Biochemist: The target is the bacterial damage-inducible protein DinB: MTPEQATFLATQFADLMTREARTTAKVLRAVPDSGRDYRPDPRSRSAWELATHIAQSDVWFLDCIIAGAFASDGAKGKALLDSFATIADVVAFHEREVPARLAAVRAMSGEALAASVSFFGMIEAPNATYLGLANNHGIHHRGQLAAYLRAMGSTVPALYGESADEKM

The starting minibinder is: RKNLIFFLKFFHDDFGFEELTDEEISEIIDKYGLDEAKKEEIFYKLIDGAFELDDPYEVLERLYGR

This is the structural model for those sequences.
């Protein structure tokens, strides 16, 4: 992959991921703090654990791509997850940090984007291609959380009522 | 073998919501005969399977069962 091809690809993914981040924030915001302990079964993440995972992992993938290396720091990841107190905190983090990282991705050199990067020693691929994996991963887990929301309140209007005109 | 262990811990945690020990992962590697020499093939098959299915055990069984 040439630096020019990598820059084009990264720009397309950054544009797409900017729009996807808005949808992700919408799904995160729909999680009631009172419903955060919901699980579809005992072995699944709770709604809270899944929401915080989405926010952490969306930023983590982008940080790895910006750094040009995939590495995991379990203690650092756990410290971030433990720092969230409310869904509003999770949304605020995601709405602040994901656009900031996408701006950093847009500013990366074509050489850094085209560079071969290892994913935990399993594969090596051009760095820019990992934006696709990051996007797929975020959308996948967002879809899981959306399914939780349906199960917790089978009708979103019944759970929250209509947001329109109550205050008009 | 370390790459398979590290990736499969990520795979089961991320898609299966389950934190497995290194020993539990080693048992899965042995059960399905996962070969580190085929790590690139394993990576793409597991990732594609996970985005199709939500269950890492079902993915492994479909791809490498028997």
């Amino acid at each position: 992959m040439t630096p020019e091809q990598a820059t084009f690809l990264a720009t397309q993914f950054a544009d797409l991921m900017t729009r996807e981040a808005r949808t992700t924030a919408k799904v995160l915001r729909a999680v009631p703090d009172s419903g955060r302990d919901y699980r579809p079964d005992p072995r699944s993440r709770s709604a809270w654990e899944l929401a915080t995972h989405i926010a952490q992992s969306d930023v983590w993938f982008l940080d790895c791509i910006i750094a040009g290396a995939f590495a995991s720091d379990g203690a650092k990841g756990k410290a971030l997850l433990d720092s969230f107190a409310t869904i509003a905190d999770v949304v605020a983090f995601h709405e602040r940090e994901v656009p900031a990282r996408l701006a950093a991705v847009r500013a990366m050199s074509g050489e850094a984007l085209a560079a071969s990067v290892s994913f935990f020693g399993m594969i090596e691929a051009p760095n820019a291609t990992y934006l696709g994996l990051a996007n797929n991963h975020g959308i996948h887990h967002r879809g899981q959380l959306a399914a939780y929301l349906r199960a917790m309140g089978s009708t979103v209007p019944a759970l929250y009522g209509e947001s329109a005109d109550e205050k008009m | 073998r370390k790459n398979l262990i590290f990736f499969l811990k990520f795979f089961h945690d991320d898609f299966g919501f389950e934190e497995l020990t290194d020993e539990e992962i080693s048992e899965i590697i042995d059960k399905y005969g996962l070969d580190e020499a085929k790590k690139e093939e394993i990576f793409y098959k597991l990732i594609d399977g996970a985005f199709e299915l939500d269950d890492p055990y079902e993915v492994l069984e479909r791809l490498y069962g028997r």

Structural biologist: All the structures and binding effects we discuss are computed, not measured.

Biochemist: What does Phe15Ser do in the binder's first helix?

Structural biologist: Predicted affinity falls. Phe15 rests against target His140, and serine is probably too small and polar to replace that ring. The mutant has no reliable bound model, so its contacts are unknown.

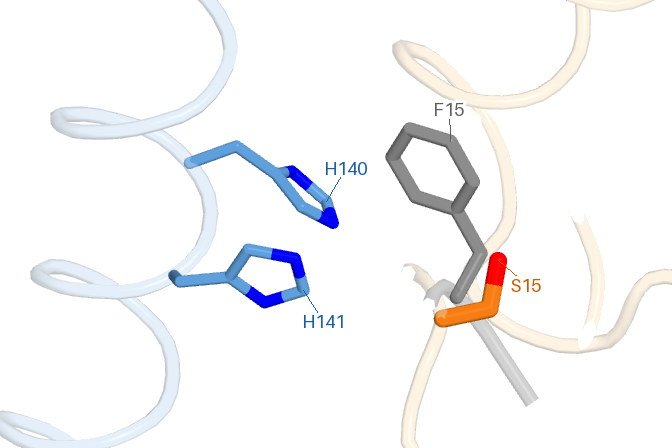
Phe15Ser overlaid on the starting pose, with the old side chain gray, the new one orange, and target His140 and His141 blue. These views use one predicted model apiece and draw its polar contacts as dashes; the text counts only contacts that most of the models share.

Biochemist: And Lys39Ile, in the third helix?

Structural biologist: Predicted affinity falls sharply. Lys39 hydrogen-bonds to the backbone of target Gly121 and lies along Gly121 and Met122. Isoleucine's side chain cannot make that bond, which may explain the loss.

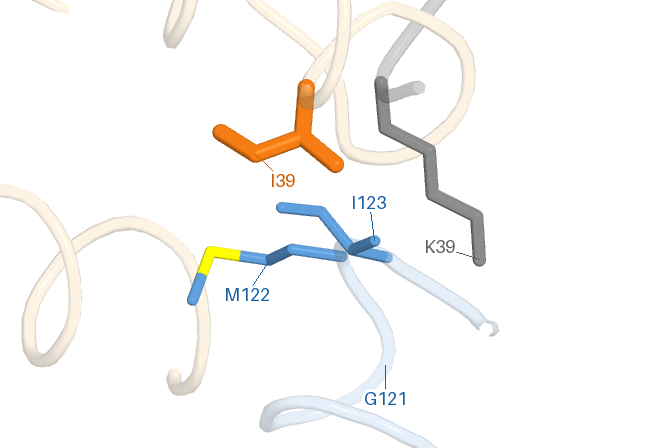
Lys39Ile beside target Gly121, Met122 and Ile123.

Biochemist: What about Glu40Leu next door?

Structural biologist: Again, predicted affinity falls steeply. Glu40 touches target Ile123, a partner that ought to suit leucine, so this contact doesn't explain the result.

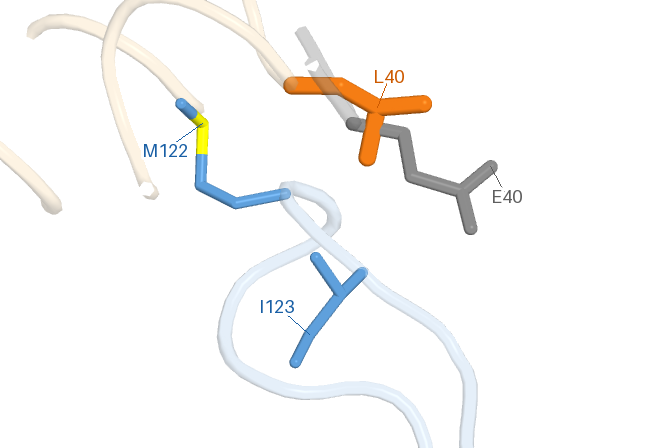
Glu40Leu with target Met122 and Ile123.

Biochemist: How does Phe15Thr fare?

Structural biologist: Its predicted affinity falls. Threonine has one more methyl group than serine, but presumably neither covers target His140 as a broad ring does.

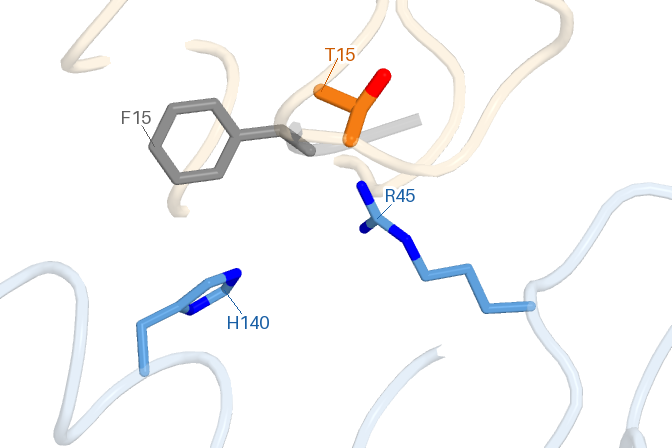
Phe15Thr near target Arg45 and His140.

Biochemist: What happens with Phe17Tyr, in the loop after the first helix?

Structural biologist: Predicted affinity is about the same. Phe17 lies against target Ser44 and Arg45, whereas tyrosine finds no lasting partner. Binder Asp13 also loses its salt bridge to Arg45, and binder Asp14 its backbone hydrogen bond with target His141, apparently at little cost. The starting design remains our template.

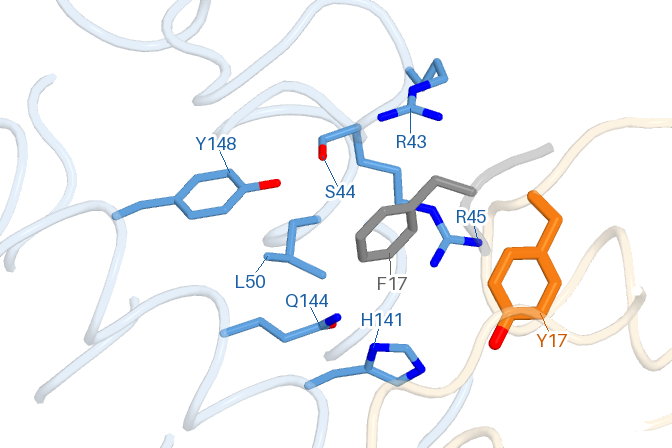
Phe17Tyr among target residues including Arg43, Ser44 and Arg45.

Biochemist: And the same exchange in the first helix, Phe7Tyr?

Structural biologist: Here predicted affinity falls a long way. Phe7 nestles against target Phe119 and Met122. The mutant can't be placed with confidence, but burying a hydroxyl among those nonpolar groups could be costly.

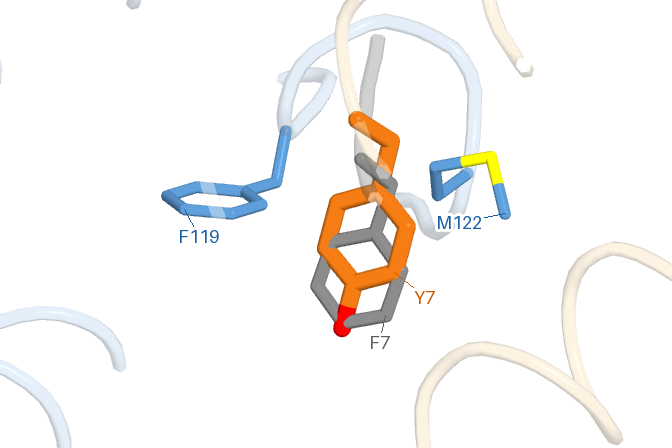
Phe7Tyr beside target Phe119 and Met122.

Biochemist: What does Asp14Gly do, further along that helix?

Structural biologist: It brings a large fall in predicted affinity. Asp14 hydrogen-bonds to target His53, His137 and His141. Glycine has no carboxylate to offer this histidine cluster, and it may loosen the helix too.

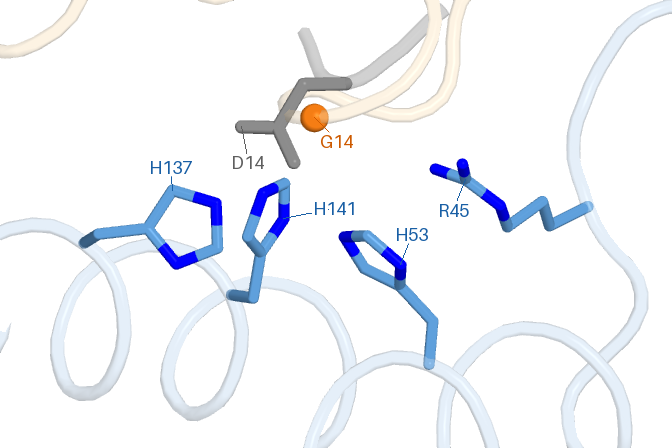
Asp14Gly overlaid on the template's pose, with target Arg45, His53, His137 and His141.

Biochemist: How about Phe15Tyr+Glu18Tyr+Glu40Tyr+Phe43Glu?

Structural biologist: Predicted affinity falls heavily. In the template, Phe15 meets target His140, loop residue Glu18 grazes target Arg43, and Glu40 touches target Ile123. Binder Phe43 covers target Phe119, Met122 and Ile123. A charge on that greasy patch is a plausible culprit, but the four effects can't be separated.

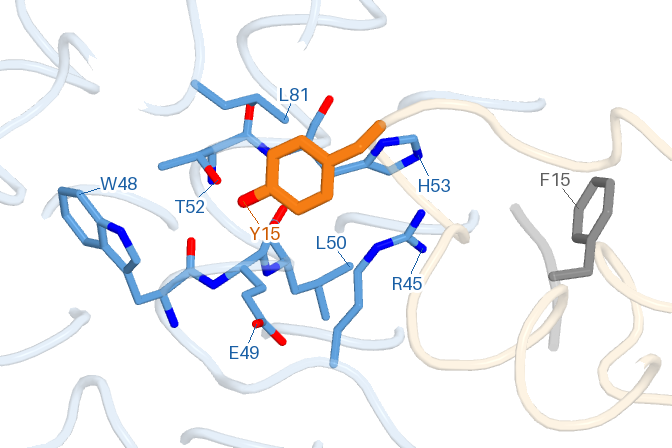
Phe15Tyr overlaid on the template's pose, with target residues including Arg45, Trp48, Glu49 and His53.

Biochemist: And Phe43Leu alone, in the third helix?

Structural biologist: Predicted affinity falls sharply. Leucine is still hydrophobic, so the target's Phe119, Met122 and Ile123 seem to need the reach or flat face of the ring as well.

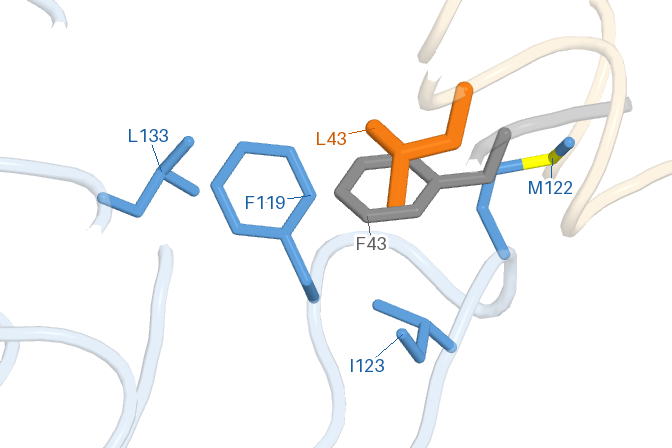
Phe43Leu with target Phe119, Met122, Ile123 and Leu133.

Biochemist: What comes of Phe7Leu+Asp13Asn+Gly16Leu+Tyr44Ile?

Structural biologist: A steep fall in predicted affinity. The binder gives up Phe7's ring against target Phe119 and Met122, Tyr44's ring against target Ile123, and Asp13's charge beside target Arg45. It also adds bulk where Gly16 skims target Arg43. Any of these could contribute.

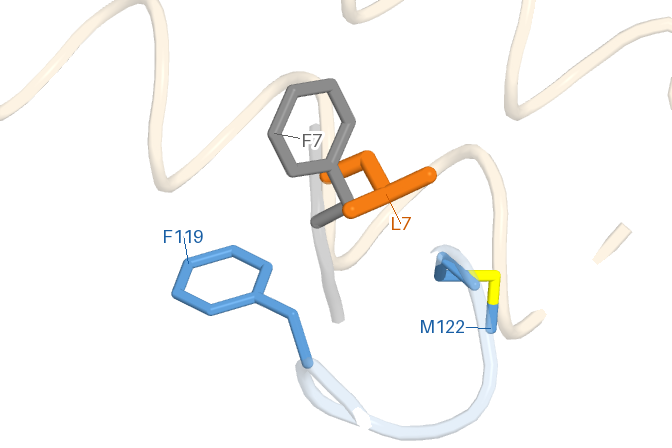
Phe7Leu next to target Phe119 and Met122.

Biochemist: What about Asp13Phe, in the first helix?

Structural biologist: Predicted affinity falls. Phenylalanine cannot keep Asp13's salt bridge to target Arg45. Yet Phe17Tyr loses that bridge without penalty, so accommodating the new ring may also matter. No dependable pose settles the question.

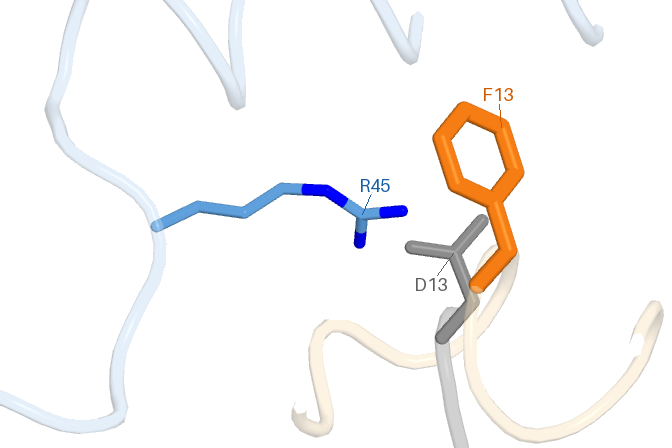
Asp13Phe beside target Arg45.

Biochemist: And Phe7Trp+Phe43Leu+Tyr44Val+Phe51His?

Structural biologist: Predicted affinity falls far below the template's. Phe43Leu does that by itself, so we learn little about the others. They enlarge the ring facing target Phe119 and Met122, shrink a partner of target Ile123, and add polarity where binder Phe51 meets target Leu133, Asn136, His137 and His140.

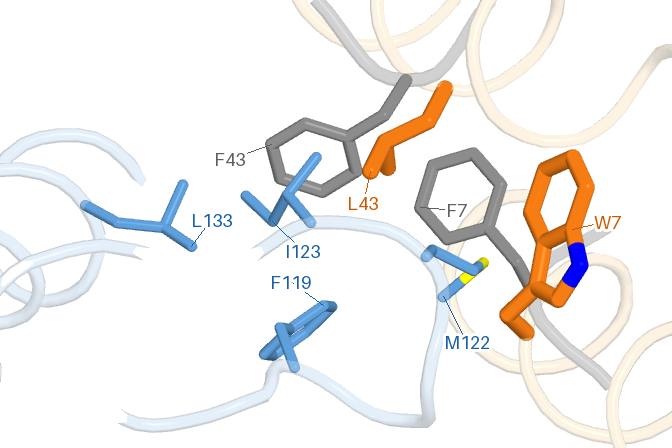
Phe43Leu and Phe7Trp with target Phe119, Met122, Ile123 and Leu133.

Biochemist: What does Phe10Trp do, in the first helix?

Structural biologist: Predicted affinity rises sharply. Phe10 has no consistent partner, while tryptophan reaches target Trp60, Phe119 and Phe120. Its larger ring probably fills an aromatic recess that phenylalanine leaves open. Binder Phe15 also gains contact with target His137 and His141. Some contacts go, including binder Asp13's salt bridge and Asp14's backbone bond with target His141, but this mutant becomes the template.

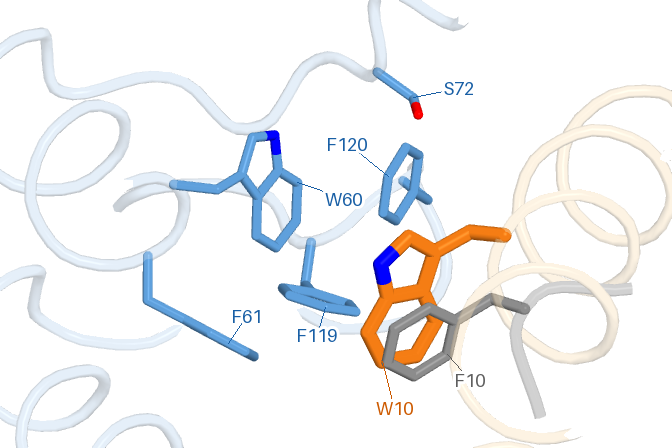
Phe10Trp among target Trp60, Phe61, Ser72, Phe119 and Phe120.

Biochemist: How does Asp13Tyr fare on that template?

Structural biologist: Predicted affinity holds roughly level. Asp13 now has no stable contact to lose. Tyrosine adds a hydrogen bond to target Gln56, perhaps merely replacing one with water. The template keeps aspartate.

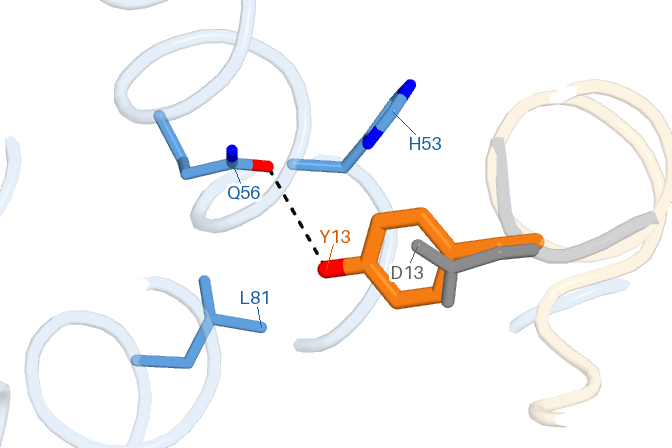
Asp13Tyr with target His53, Gln56 and Leu81.

Biochemist: And Phe17Val+Lys39Arg+Tyr44Glu+Asp55Glu?

Structural biologist: Together they make predicted affinity fall. Val17 still touches target Arg45, trading target Glu49 for Ser44. Arg39 preserves lysine's contacts with target Gly121 and Met122, and binder loop position 55 stays unengaged. Glu44 loses tyrosine's hold on target Ile123, making it a suspect, though no mutant isolates it.

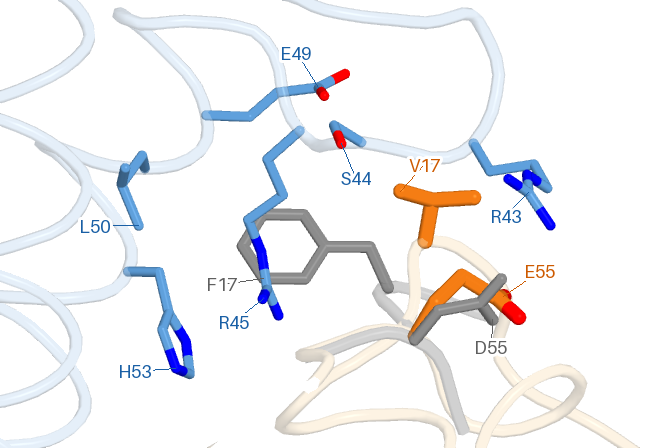
Phe17Val and Asp55Glu with target residues including Arg43, Ser44, Arg45 and Glu49.

Biochemist: What happens with Phe15Leu?

Structural biologist: Predicted affinity falls steeply. In this template, Phe15 sits against target His137 and His141 and makes a backbone hydrogen bond with target Arg45. Leucine only brushes Arg45, while binder Phe6 and Phe51 lose target Phe120 and Leu133, respectively. Alongside serine and threonine, this suggests that the histidines favor an aromatic neighbor.

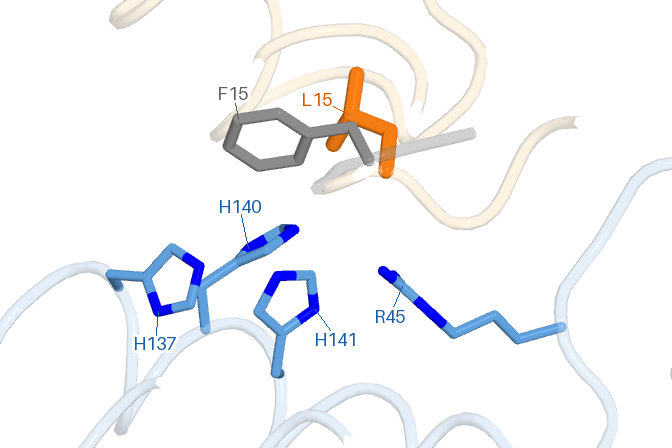
Phe15Leu near target Arg45, His137, His140 and His141.

Biochemist: How about Phe6Arg, in the first helix?

Structural biologist: Predicted affinity rises. Phe6 leans on target Phe120 and arginine hardly reaches it, so the contacts don't account for the gain. A charged side chain may simply suit a partly exposed position. Arg6 joins Trp10 in the template.

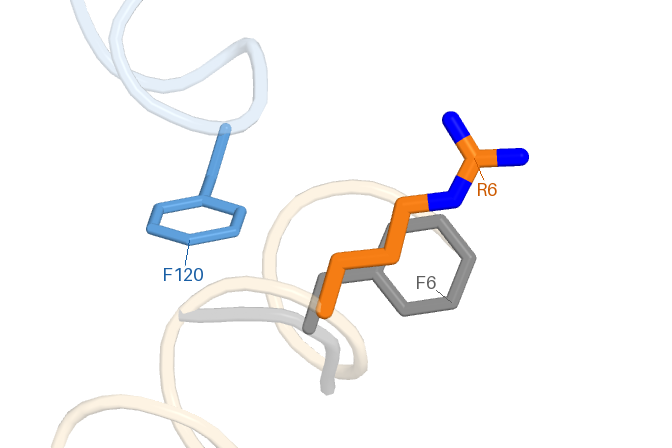
Phe6Arg beside target Phe120.

Biochemist: And Phe43Val?

Structural biologist: There is a large fall in predicted affinity. Valine keeps target Met122 and Ile123 but no longer reaches Phe119, and binder Ile42 loses Met122. As with leucine, a smaller hydrophobic group seems unable to span the patch.

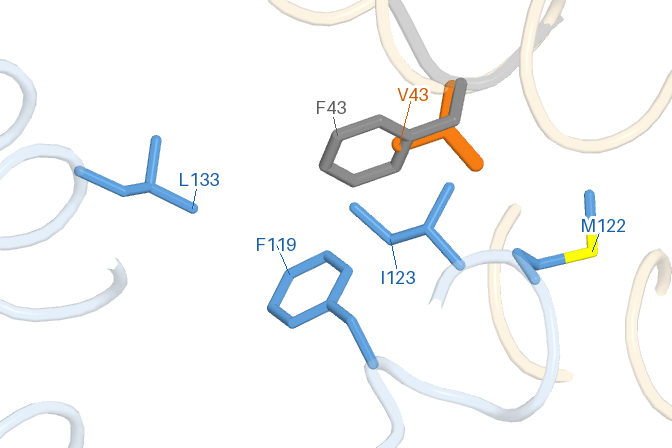
Phe43Val with target Phe119, Met122, Ile123 and Leu133.

Biochemist: What does Leu4Ile+Asp13Tyr+Phe17Gly+Asp54Gly do?

Structural biologist: Predicted affinity rises, and all four mutations are kept. In the first helix, Ile4 retains leucine's contact with target Met122, and Tyr13 gains a backbone hydrogen bond with target Arg45. In the loops, Gly17 largely gives up packing against target Arg45 and Glu49, while Gly54 loses aspartate's salt bridge to Arg45 and hydrogen bonds to target His140 and Gln144.

Meanwhile, binder Asp14 gains hydrogen bonding to target His141, and binder Phe15 gains contact with His140. The glycines might let the first helix settle against the histidines, but no single mutation can take the credit.

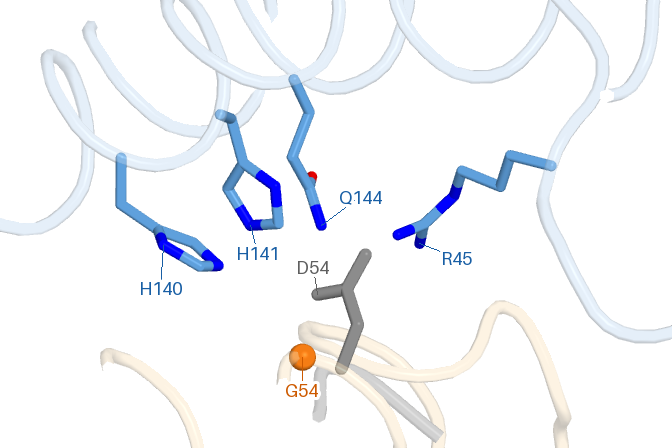
Asp54Gly with target Arg45, His140, His141 and Gln144.

Biochemist: Which design ranks highest overall?

Structural biologist: The one carrying Leu4Ile+Phe6Arg+Phe10Trp+Asp13Tyr+Phe17Gly+Asp54Gly. Its interface is confidently modelled, and its predicted affinity is far above the starting design's.

Its sequence is: RKNIIRFLKWFHYDFGGEELTDEEISEIIDKYGLDEAKKEEIFYKLIDGAFELGDPYEVLERLYGR

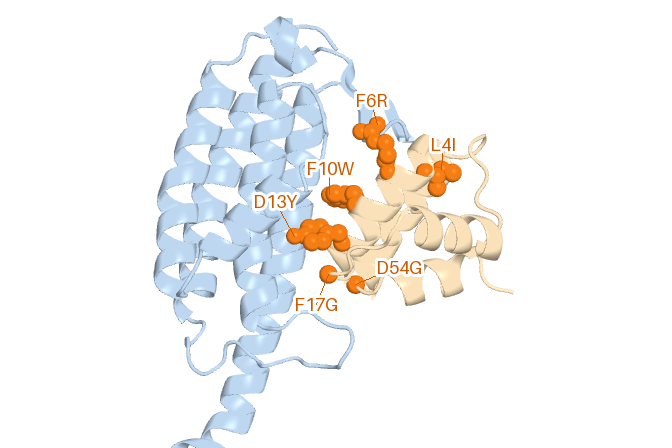
The whole final complex, with the target pale blue, the binder pale orange, and side chains that differ from the start as orange spheres.

Biochemist: So what does this target want from a binder?

Structural biologist: The predictions favor aromatic rings over the target's hydrophobic surface: tryptophan at binder position 10 for Trp60, Phe61, Phe119 and Phe120, and phenylalanines at 7 and 43 for the stretch from Phe119 to Ile123. Beside them, they favor keeping binder Lys39 for its bond to target Gly121, along with binder Glu40 and, less certainly, Tyr44.

At the target's histidine cluster, they favor binder Asp14 for hydrogen bonding and Phe15 for packing. Binder Phe51 lies there too, though its contribution is never isolated. Position 6 does better with arginine than phenylalanine, and positions 13 and 17 accept some changes.

They argue against shrinking the rings at 15 or 43, adding a hydroxyl at 7, removing the side chain at 14, or replacing the charged residues at 39 and 40 with branched hydrophobic ones.